The target is a putative peptidoglycan binding protein from Actinomycetes.

Target sequence: MAAALNLGTSGPAEANTHVGVLGDCYGCINHGHGVWCVQHMLNVLGYHAGAEDSLFGPKTSDAVRLFQQDNVNGRPDGFVGPVTGTILLDTWQDTGHNNGWGGYCGKYLPTTHN

Starting nanobody, numbered sequentially along the chain: QVQLVETGGGSVQAGDSLTLSCAASERIDSFHMMGWYRQVPGKEREPVAALIITIDDTNYADSVEGRFTISRDNAKNTMYLRMSSLKPEDTAVYYCAAELLTRGGEYYEYWGQGTQVTVSS

Folding the sequences together gives this model.
């Protein structure tokens, strides 16, 4: 079998590449529309992310960790990268809420796909 | 029992302007988010513009940035979408929506009935 040349035709769907990791870490995005979305979605889901002020603070980080403990494999780190963002949007949709994958917040969360 | 009512839709020519209004039956500064969405038959509803009430900020879909402006008048309980340089691709039913998260943790979504915007070449 010849080695397959894996051109872009079978690559992953374009991720939301203008959205980096959300968090209070070095190099992370710590404010803006994505952070608001994390806060709002986690508050609605019962994780108590604090005020929906679009500023990634300790309450937001703690809520992300609790969400990750319940829903995401691996060590909860309190940051929203592509895996956590995808699972958050999936959980939002699965619980019957709008404004996720096809709405406002789907635009602003990091995901593994669009 | 929040009611949202869109007005201002209609038929216009490409390049024209049109302003949509969304009147709310309650104070709009009590919502967490309001926005405009649009839907073409056979396609999923897509966001157009968002007003993030809790931080008093706005955002737009890439396809309308620079042409559309979302705004509000709290005294009139009304949100607006000013649409300029309209294109045939902007033809859709436009919906306003609002989200409320109560202090008790209850979540509510409210949607208007929609208003048709038709842009002819």
């Amino acid at each position: 079998m010849a080695a397959a040349l894996n051109l872009g035709t079978s690559g992953p769907a374009e991720a939301n590449t203008h959205v980096g990791v959300l968090g209070d870490c070095y190099g992370c995005i710590n404010h803006g529309h994505g952070v608001w979305c994390v806060q709002h979605m986690l508050n609605v889901l019962g994780y108590h992310a604090g005020a929906e002020d679009s500023l990634f603070g300790p309450k937001t980080s703690d809520a992300v960790r609790l969400f990750q403990q319940d829903n995401v494999n691996g060590r909860p780190d309190g940051f929203v990268g592509p895996v956590t963002g995808t699972i958050l949007l999936d959980t939002w949709q699965d619980t019957g809420h709008n404004n996720g994958w096809g709405g406002y917040c789907g635009k602003y969360l990091p995901t593994t796909h669009n | 029992q929040v009611q949202l009512v869109e007005t201002g839709g209609g038929s216009v020519q490409a390049g024209d302007s049109l302003t949509l209004s969304c009147a709310a039956s309650e104070r709009i500064d009590s919502f967490h988010m309001m926005g405009w969405y649009r839907q073409v038959p056979g396609k999923e509803r897509e966001p157009v513009a968002a007003l993030i009430i809790t931080i008093d900020d706005t955002n737009y879909a890439d396809s309308v940035e620079g042409r559309f402006t979302i705004s509000r008048d709290n005294a009139k309980n009304t949100m607006y979408l000013r649409m300029s340089s309209l294109k045939p691709e902007d033809t859709a039913v436009y919906y306003c929506a609002a989200e409320l998260l109560t202090r008790g943790g209850e979540y509510y979504e409210y949607w208007g009935q929609g208003t048709q915007v038709t842009v002819s070449s």

All structures and changes in binding described here are computed predictions, and none has been checked by experiment.

## Step 1: M33I

The binder's M33, in CDR1, rests against the target's W36 and Y104. Is predicted binding preserved, improved or reduced after M33I?

Improved, so I33 is carried forward. It touches the same rings, and a stiffer, branched side chain may fit them more snugly. Nearby, binder H32 gains a hydrogen bond to target E52 and binder T54 settles against that residue, while binder D57 leaves target H33.

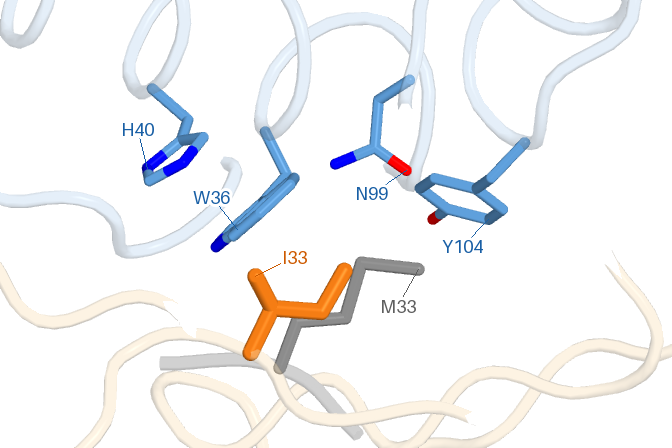
M33I beside target W36, H40, N99 and Y104, with the old side chain gray, the new one orange and target residues blue. Dashes in these pictures mark polar contacts in a single prediction; the text counts only contacts that most of the models share.

## Step 2: Y107I

In CDR3, the binder's Y107 lies against target V44 and H97. Is Y107I expected to be beneficial, detrimental or neutral?

Highly detrimental, and Y107 stays. The model finds no reliable placement for this binder. Isoleucine branches close to the backbone, which may distort the loop or leave it short of the surface that tyrosine reaches.

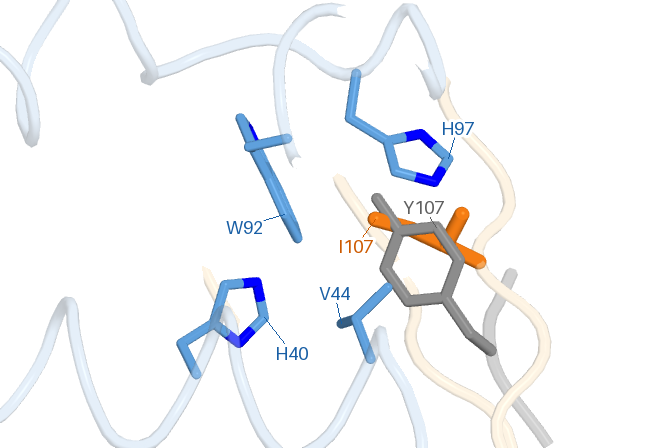
Y107I with target H40, V44, W92 and H97.

## Step 3: N59S

The binder's N59, in CDR2, touches target Y104 and Y108 and hydrogen-bonds to the latter. What is the computed call on N59S: keep, cut or indifferent?

Keep; predicted binding improves, and S59 joins the best design so far. Serine retains the hydrogen bond and the Y104 contact but no longer packs against Y108, while binder A50 now reaches Y104. A smaller polar group probably lets the surfaces sit closer.

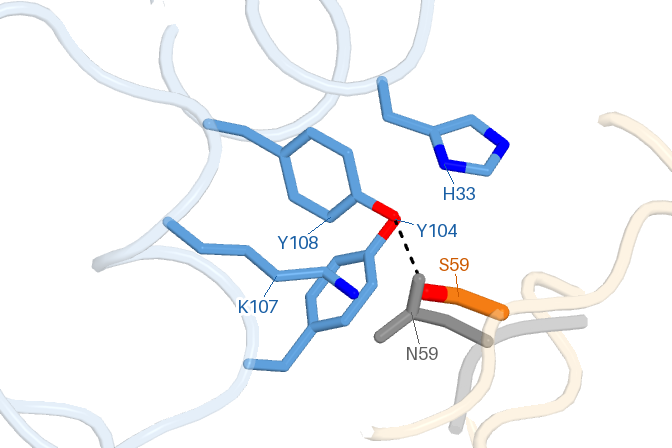
N59S among target H33, Y104, K107 and Y108.

## Step 4: T54G

The binder's T54, in CDR2, hydrogen-bonds to target W36 and to the backbone of target E52, which it also leans on. Does modelled binding get worse or better with T54G?

Much worse, most likely, so T54 remains. Glycine makes no lasting contact, and other links go too: binder H32 to target E52, binder I33 to target Y104, and binder I55 to target S54. Threonine appears to anchor the loop, whereas glycine lacks its hydroxyl and adds flexibility.

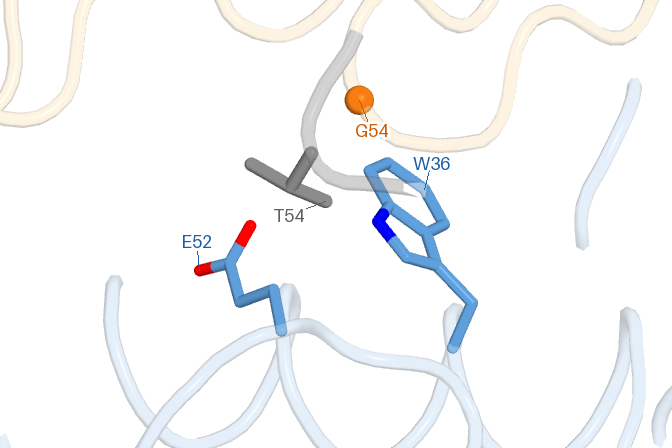
T54G next to target W36 and E52.

## Step 5: S59Q

The binder's S59 touches target Y104 and hydrogen-bonds to target Y108. Does S59Q weaken or strengthen the predicted grip?

It weakens it greatly, and serine stays. Glutamine keeps the hydrogen bond and touches both tyrosines, so the contacts do not explain the drop. The longer side chain may be awkward to accommodate, in line with serine outperforming asparagine.

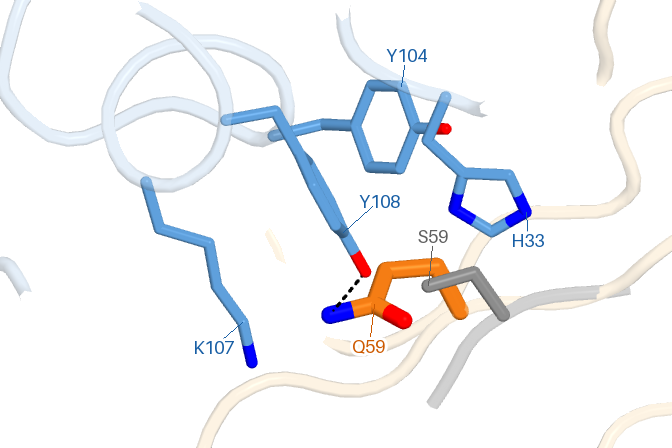
S59Q with target H33, Y104, K107 and Y108.

## Step 6: I52V

The binder's I52, in CDR2, sits against target W36 and Y104. Does I52V preserve, improve or reduce computed binding?

It reduces it, so I52 is retained. Valine still touches both rings but, being a carbon smaller, probably fills the space less well. Binder H32 loses its bond to target E52, and binder T54 stops packing there. New links from binder I33, D57 and S59 to target N99, Y104 and K107, respectively, do not compensate.

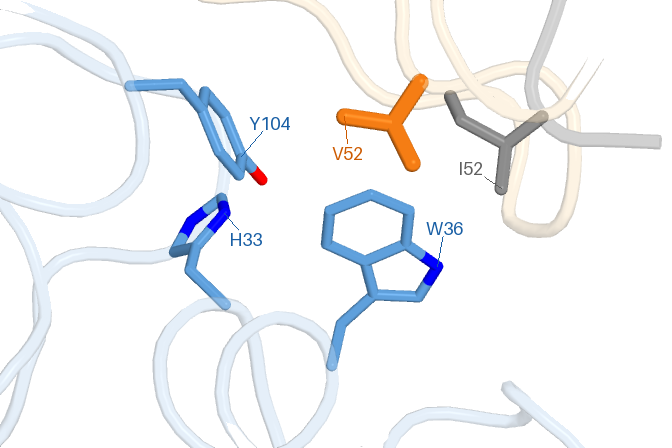
I52V near target H33, W36 and Y104.

## Step 7: S59P

Binder S59 still lies by target Y104, bonded to target Y108. Would S59P be predicted as beneficial, detrimental or neutral?

Detrimental, and S59 stays again. Proline touches target H33 and Y104, but its side chain cannot hydrogen-bond to Y108, and its ring constrains the backbone. Small size alone seems insufficient here.

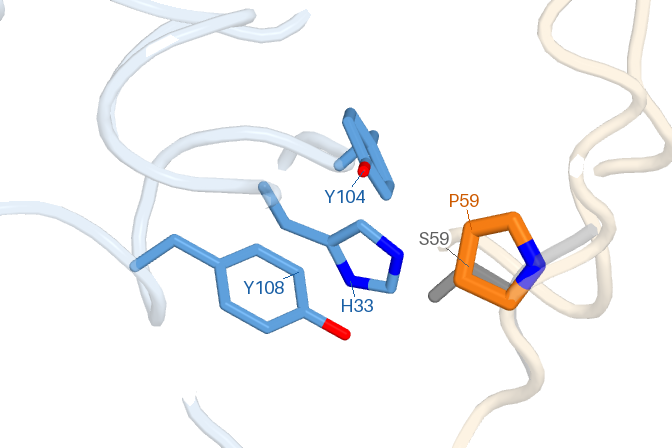
S59P with target H33, Y104 and Y108, the old binder laid onto the new pose.

## Step 8: L101R

The binder's L101, in CDR3, rests on the target's helical residues N43 and V44. Do the predictions say keep, cut or indifferent for L101R?

Cut; modelled binding worsens, and leucine remains. Arginine finds no stable partner on the target. A long, charged side chain is probably a poor match for the small nonpolar surface of V44.

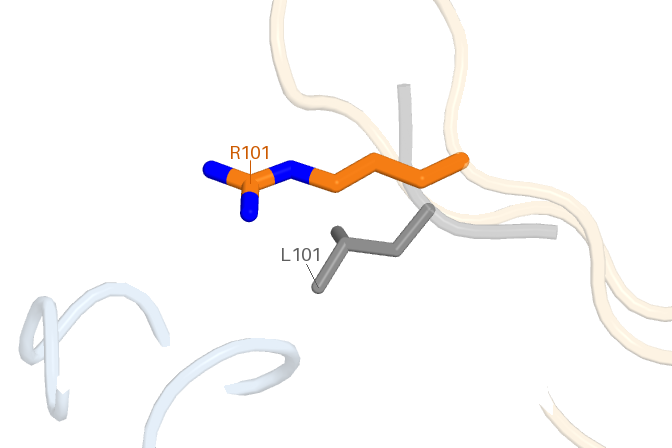
L101R, the old binder laid onto the new pose, with no target residue close enough to draw.

## Step 9: Y107L

The binder's Y107 continues to cover target V44 and H97. Is binding expected to get worse or better with Y107L?

Better, most likely, and L107 enters the best design so far. Leucine touches V44 and H97 and also reaches target W92. Since isoleucine fared so poorly, shape seems to matter as well as hydrophobicity: leucine branches farther from the backbone.

Elsewhere, binder T58 gains a backbone hydrogen bond to target H33, binder E99 bonds to target N99, and binder S59 packs against target Y108. Binder H32's bond and T54's packing at target E52 disappear, as does binder L101's contact with target N43.

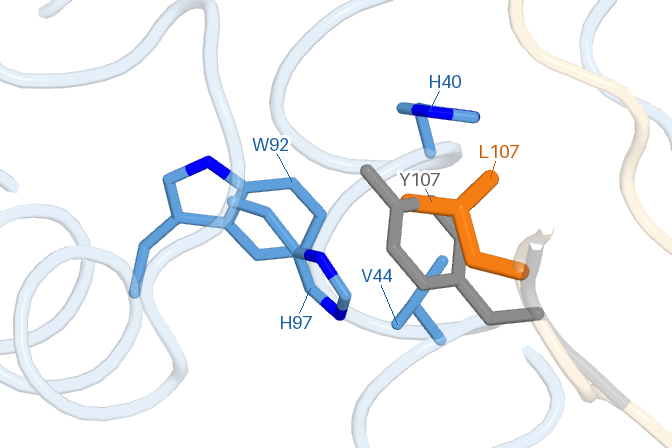
Y107L among target H40, V44, W92 and H97.

## Step 10: E109D

The binder's E109, in CDR3, lies against target H97 and hydrogen-bonds to it and to target N98, backbone included. Does E109D weaken or strengthen the modelled grip?

Neither; it is essentially unchanged, and E109 stays. The shorter aspartate keeps the bond to H97 but merely touches N98. Binder H32 gains contacts with target H40 and E52, while binder T58 and L101 lose theirs with target H33 and V44. These shifts may roughly cancel.

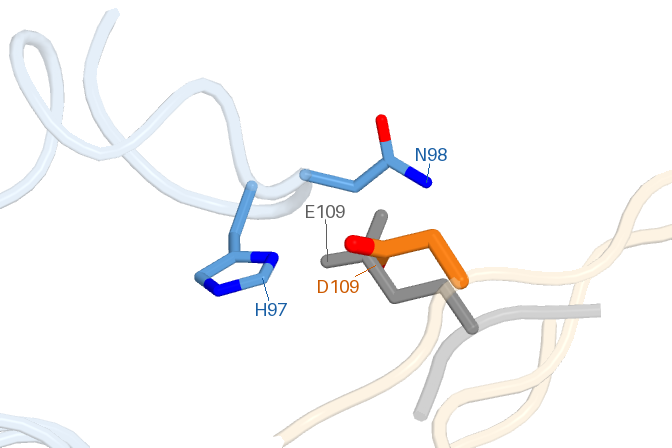
E109D beside target H97 and N98.

## Step 11: E99L

In CDR3, the binder's E99 hydrogen-bonds to target H40 and N99. Is predicted binding preserved, improved or reduced by E99L?

Sharply reduced, so E99 is kept. No dependable complex emerges. Leucine cannot replace the carboxylate's hydrogen bonds and would likely leave those polar target groups without a partner.

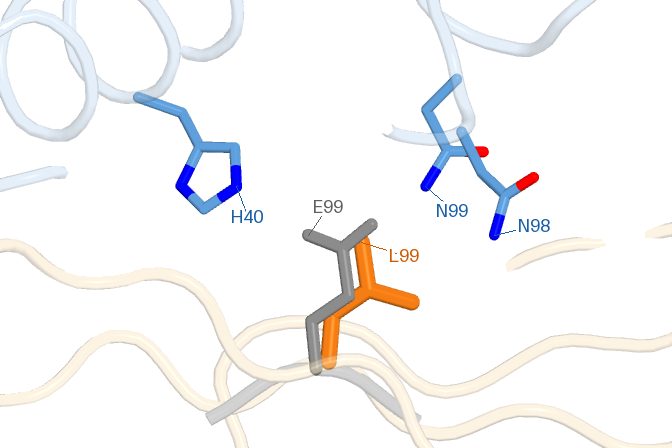
E99L near target H40, N98 and N99, the variant laid onto the earlier design's pose.

## Step 12: A50F

The binder's small A50, in CDR2, touches target Y104. Does A50F come out as beneficial, detrimental or neutral in the model?

Beneficial, and F50 is carried forward. Phenylalanine also lies against Y104, probably filling room that alanine leaves empty. Binder Y37, in the framework, gains a hydrogen bond to the backbone of target N99 and a contact with target G103, which may contribute.

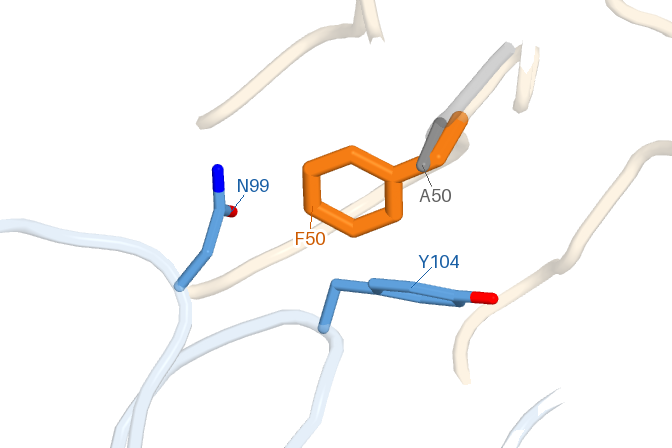
A50F with target N99 and Y104.

## Step 13: L101V

Binder L101 now touches only target V44. What is the predicted call on L101V: keep, cut or indifferent?

Indifferent; computed binding is about level, and L101 stays. Valine just grazes target H40 and V44, and binder E109 loses its bond to target H97. Taken with the arginine result, this suggests that close packing matters little here, though a long, charged residue is unwelcome.

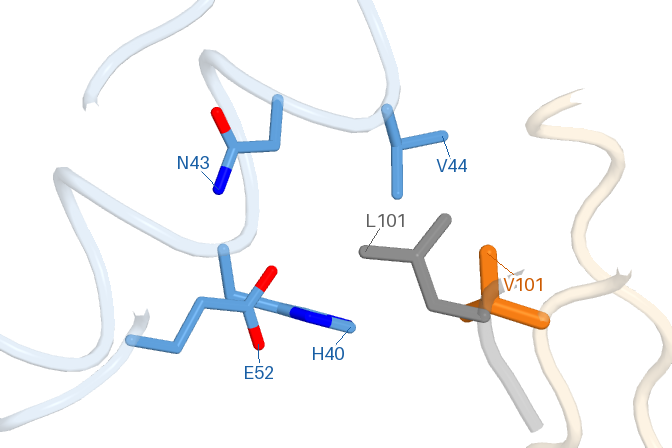
L101V with target H40, N43, V44 and E52.

## Step 14: L107E

The binder's L107 nestles against target V44, W92 and H97. Does predicted binding get worse or better with L107E?

Far worse, most likely, so leucine remains. Glutamate touches V44 and hydrogen-bonds to H97 but loses W92. Binder Y37 gives up its recently gained contacts and binder E109 its bond to H97, although binder T54 packs on target E52 again. A charge in this largely nonpolar patch probably costs more than the new bond returns.

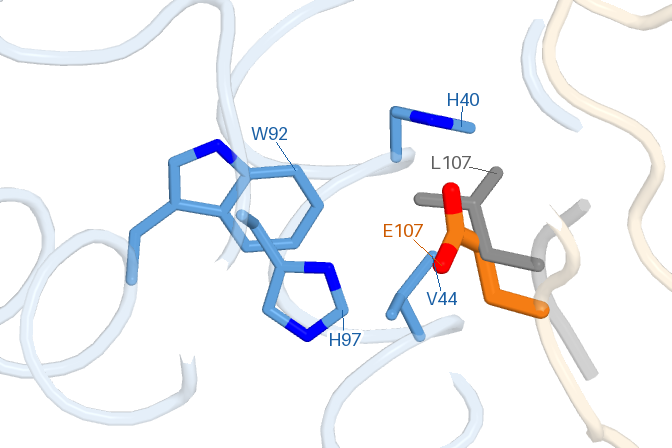
L107E among target H40, V44, W92 and H97.

## Step 15: F50R

The binder's F50 lies against target Y104. Is F50R expected to weaken or strengthen the grip?

To weaken it severely, and F50 stays. The model cannot place this variant with confidence. Alanine and phenylalanine are both nonpolar, so the likely problem is burying arginine's charge beside the target's ring.

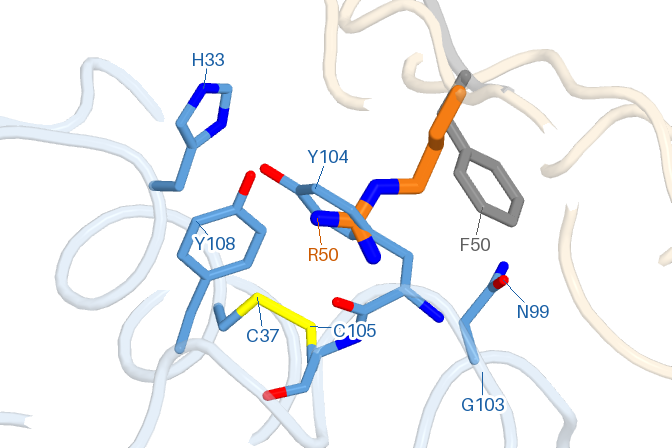
F50R near target H33, C37, N99, G103, Y104, C105 and Y108, the variant laid onto the earlier design's pose.

## Step 16: I52L

Binder I52 still meets target W36 and Y104. Is modelled binding preserved, improved or reduced with I52L?

Greatly reduced, so isoleucine is retained. Leucine touches the same residues, and the contacts offer no explanation. Because valine also falls short, the site may need both isoleucine's volume and its branch near the backbone.

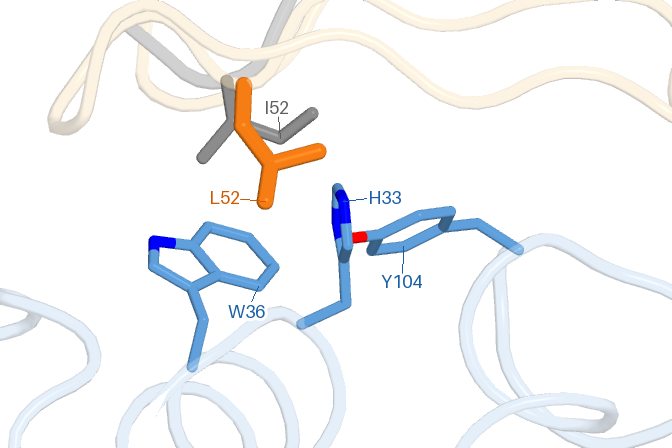
I52L beside target H33, W36 and Y104.

## Step 17: E99V

Binder E99 keeps its hydrogen bonds to target H40 and N99. Is E99V predicted to be beneficial, detrimental or neutral?

Very detrimental, and E99 stays. As with leucine, no trustworthy pose is found. That nonpolar residues of different sizes both fare so badly points to the missing hydrogen bonds as the likely cause.

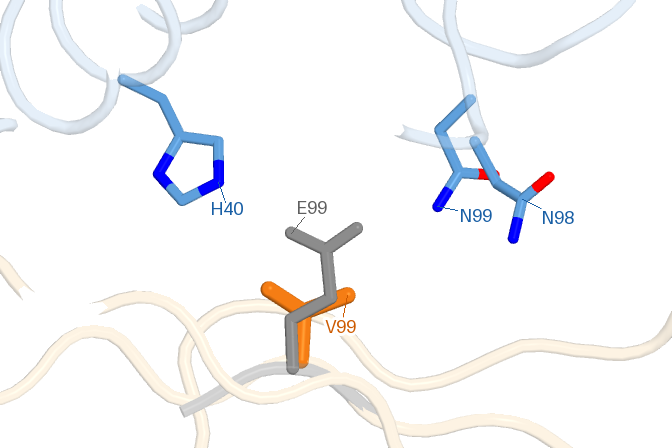
E99V near target H40, N98 and N99.

## What this target wants

The best design overall carries M33I/A50F/N59S/Y107L and is predicted to bind far better than the starting nanobody, with a confidently modelled interface.

Final sequence: QVQLVETGGGSVQAGDSLTLSCAASERIDSFHIMGWYRQVPGKEREPVAFLIITIDDTSYADSVEGRFTISRDNAKNTMYLRMSSLKPEDTAVYYCAAELLTRGGELYEYWGQGTQVTVSS

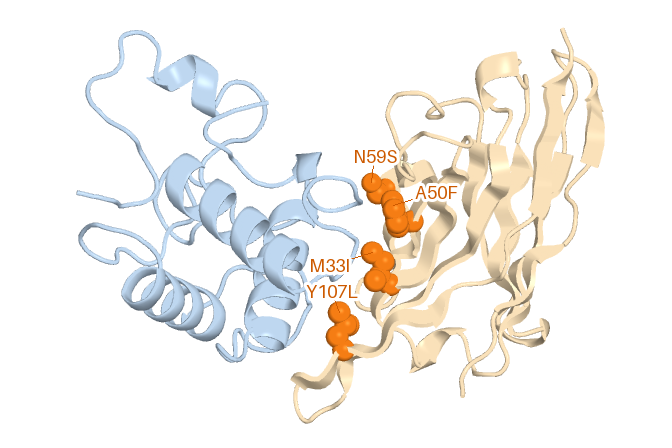
The whole final complex, target pale blue and binder pale orange, with side chains that differ from the start as orange spheres.

The predictions favor well-fitted nonpolar side chains around the target's W36 and Y104: isoleucine at binder positions 33 and 52, and phenylalanine at 50. Against target V44, W92 and H97, they favor leucine at binder position 107. Shape is decisive, since leucine suits 107 but not 52, and isoleucine does the reverse.

They also favor polar anchors: binder T54 for target W36 and E52, binder E99 for target H40 and N99, and a small hydrogen-bonding serine at 59 for target Y108. Binder 101 accepts leucine or valine, and 109 either acidic residue. Framework contacts, including binder Y37 with target N99 and binder D62's salt bridge to target K107, appear in the final model but are untested by substitution.

The modelled outcomes argue against arginine at binder positions 50 and 101, glutamate at 107, nonpolar residues at 99, glycine at 54, valine at 52, and glutamine or proline at 59.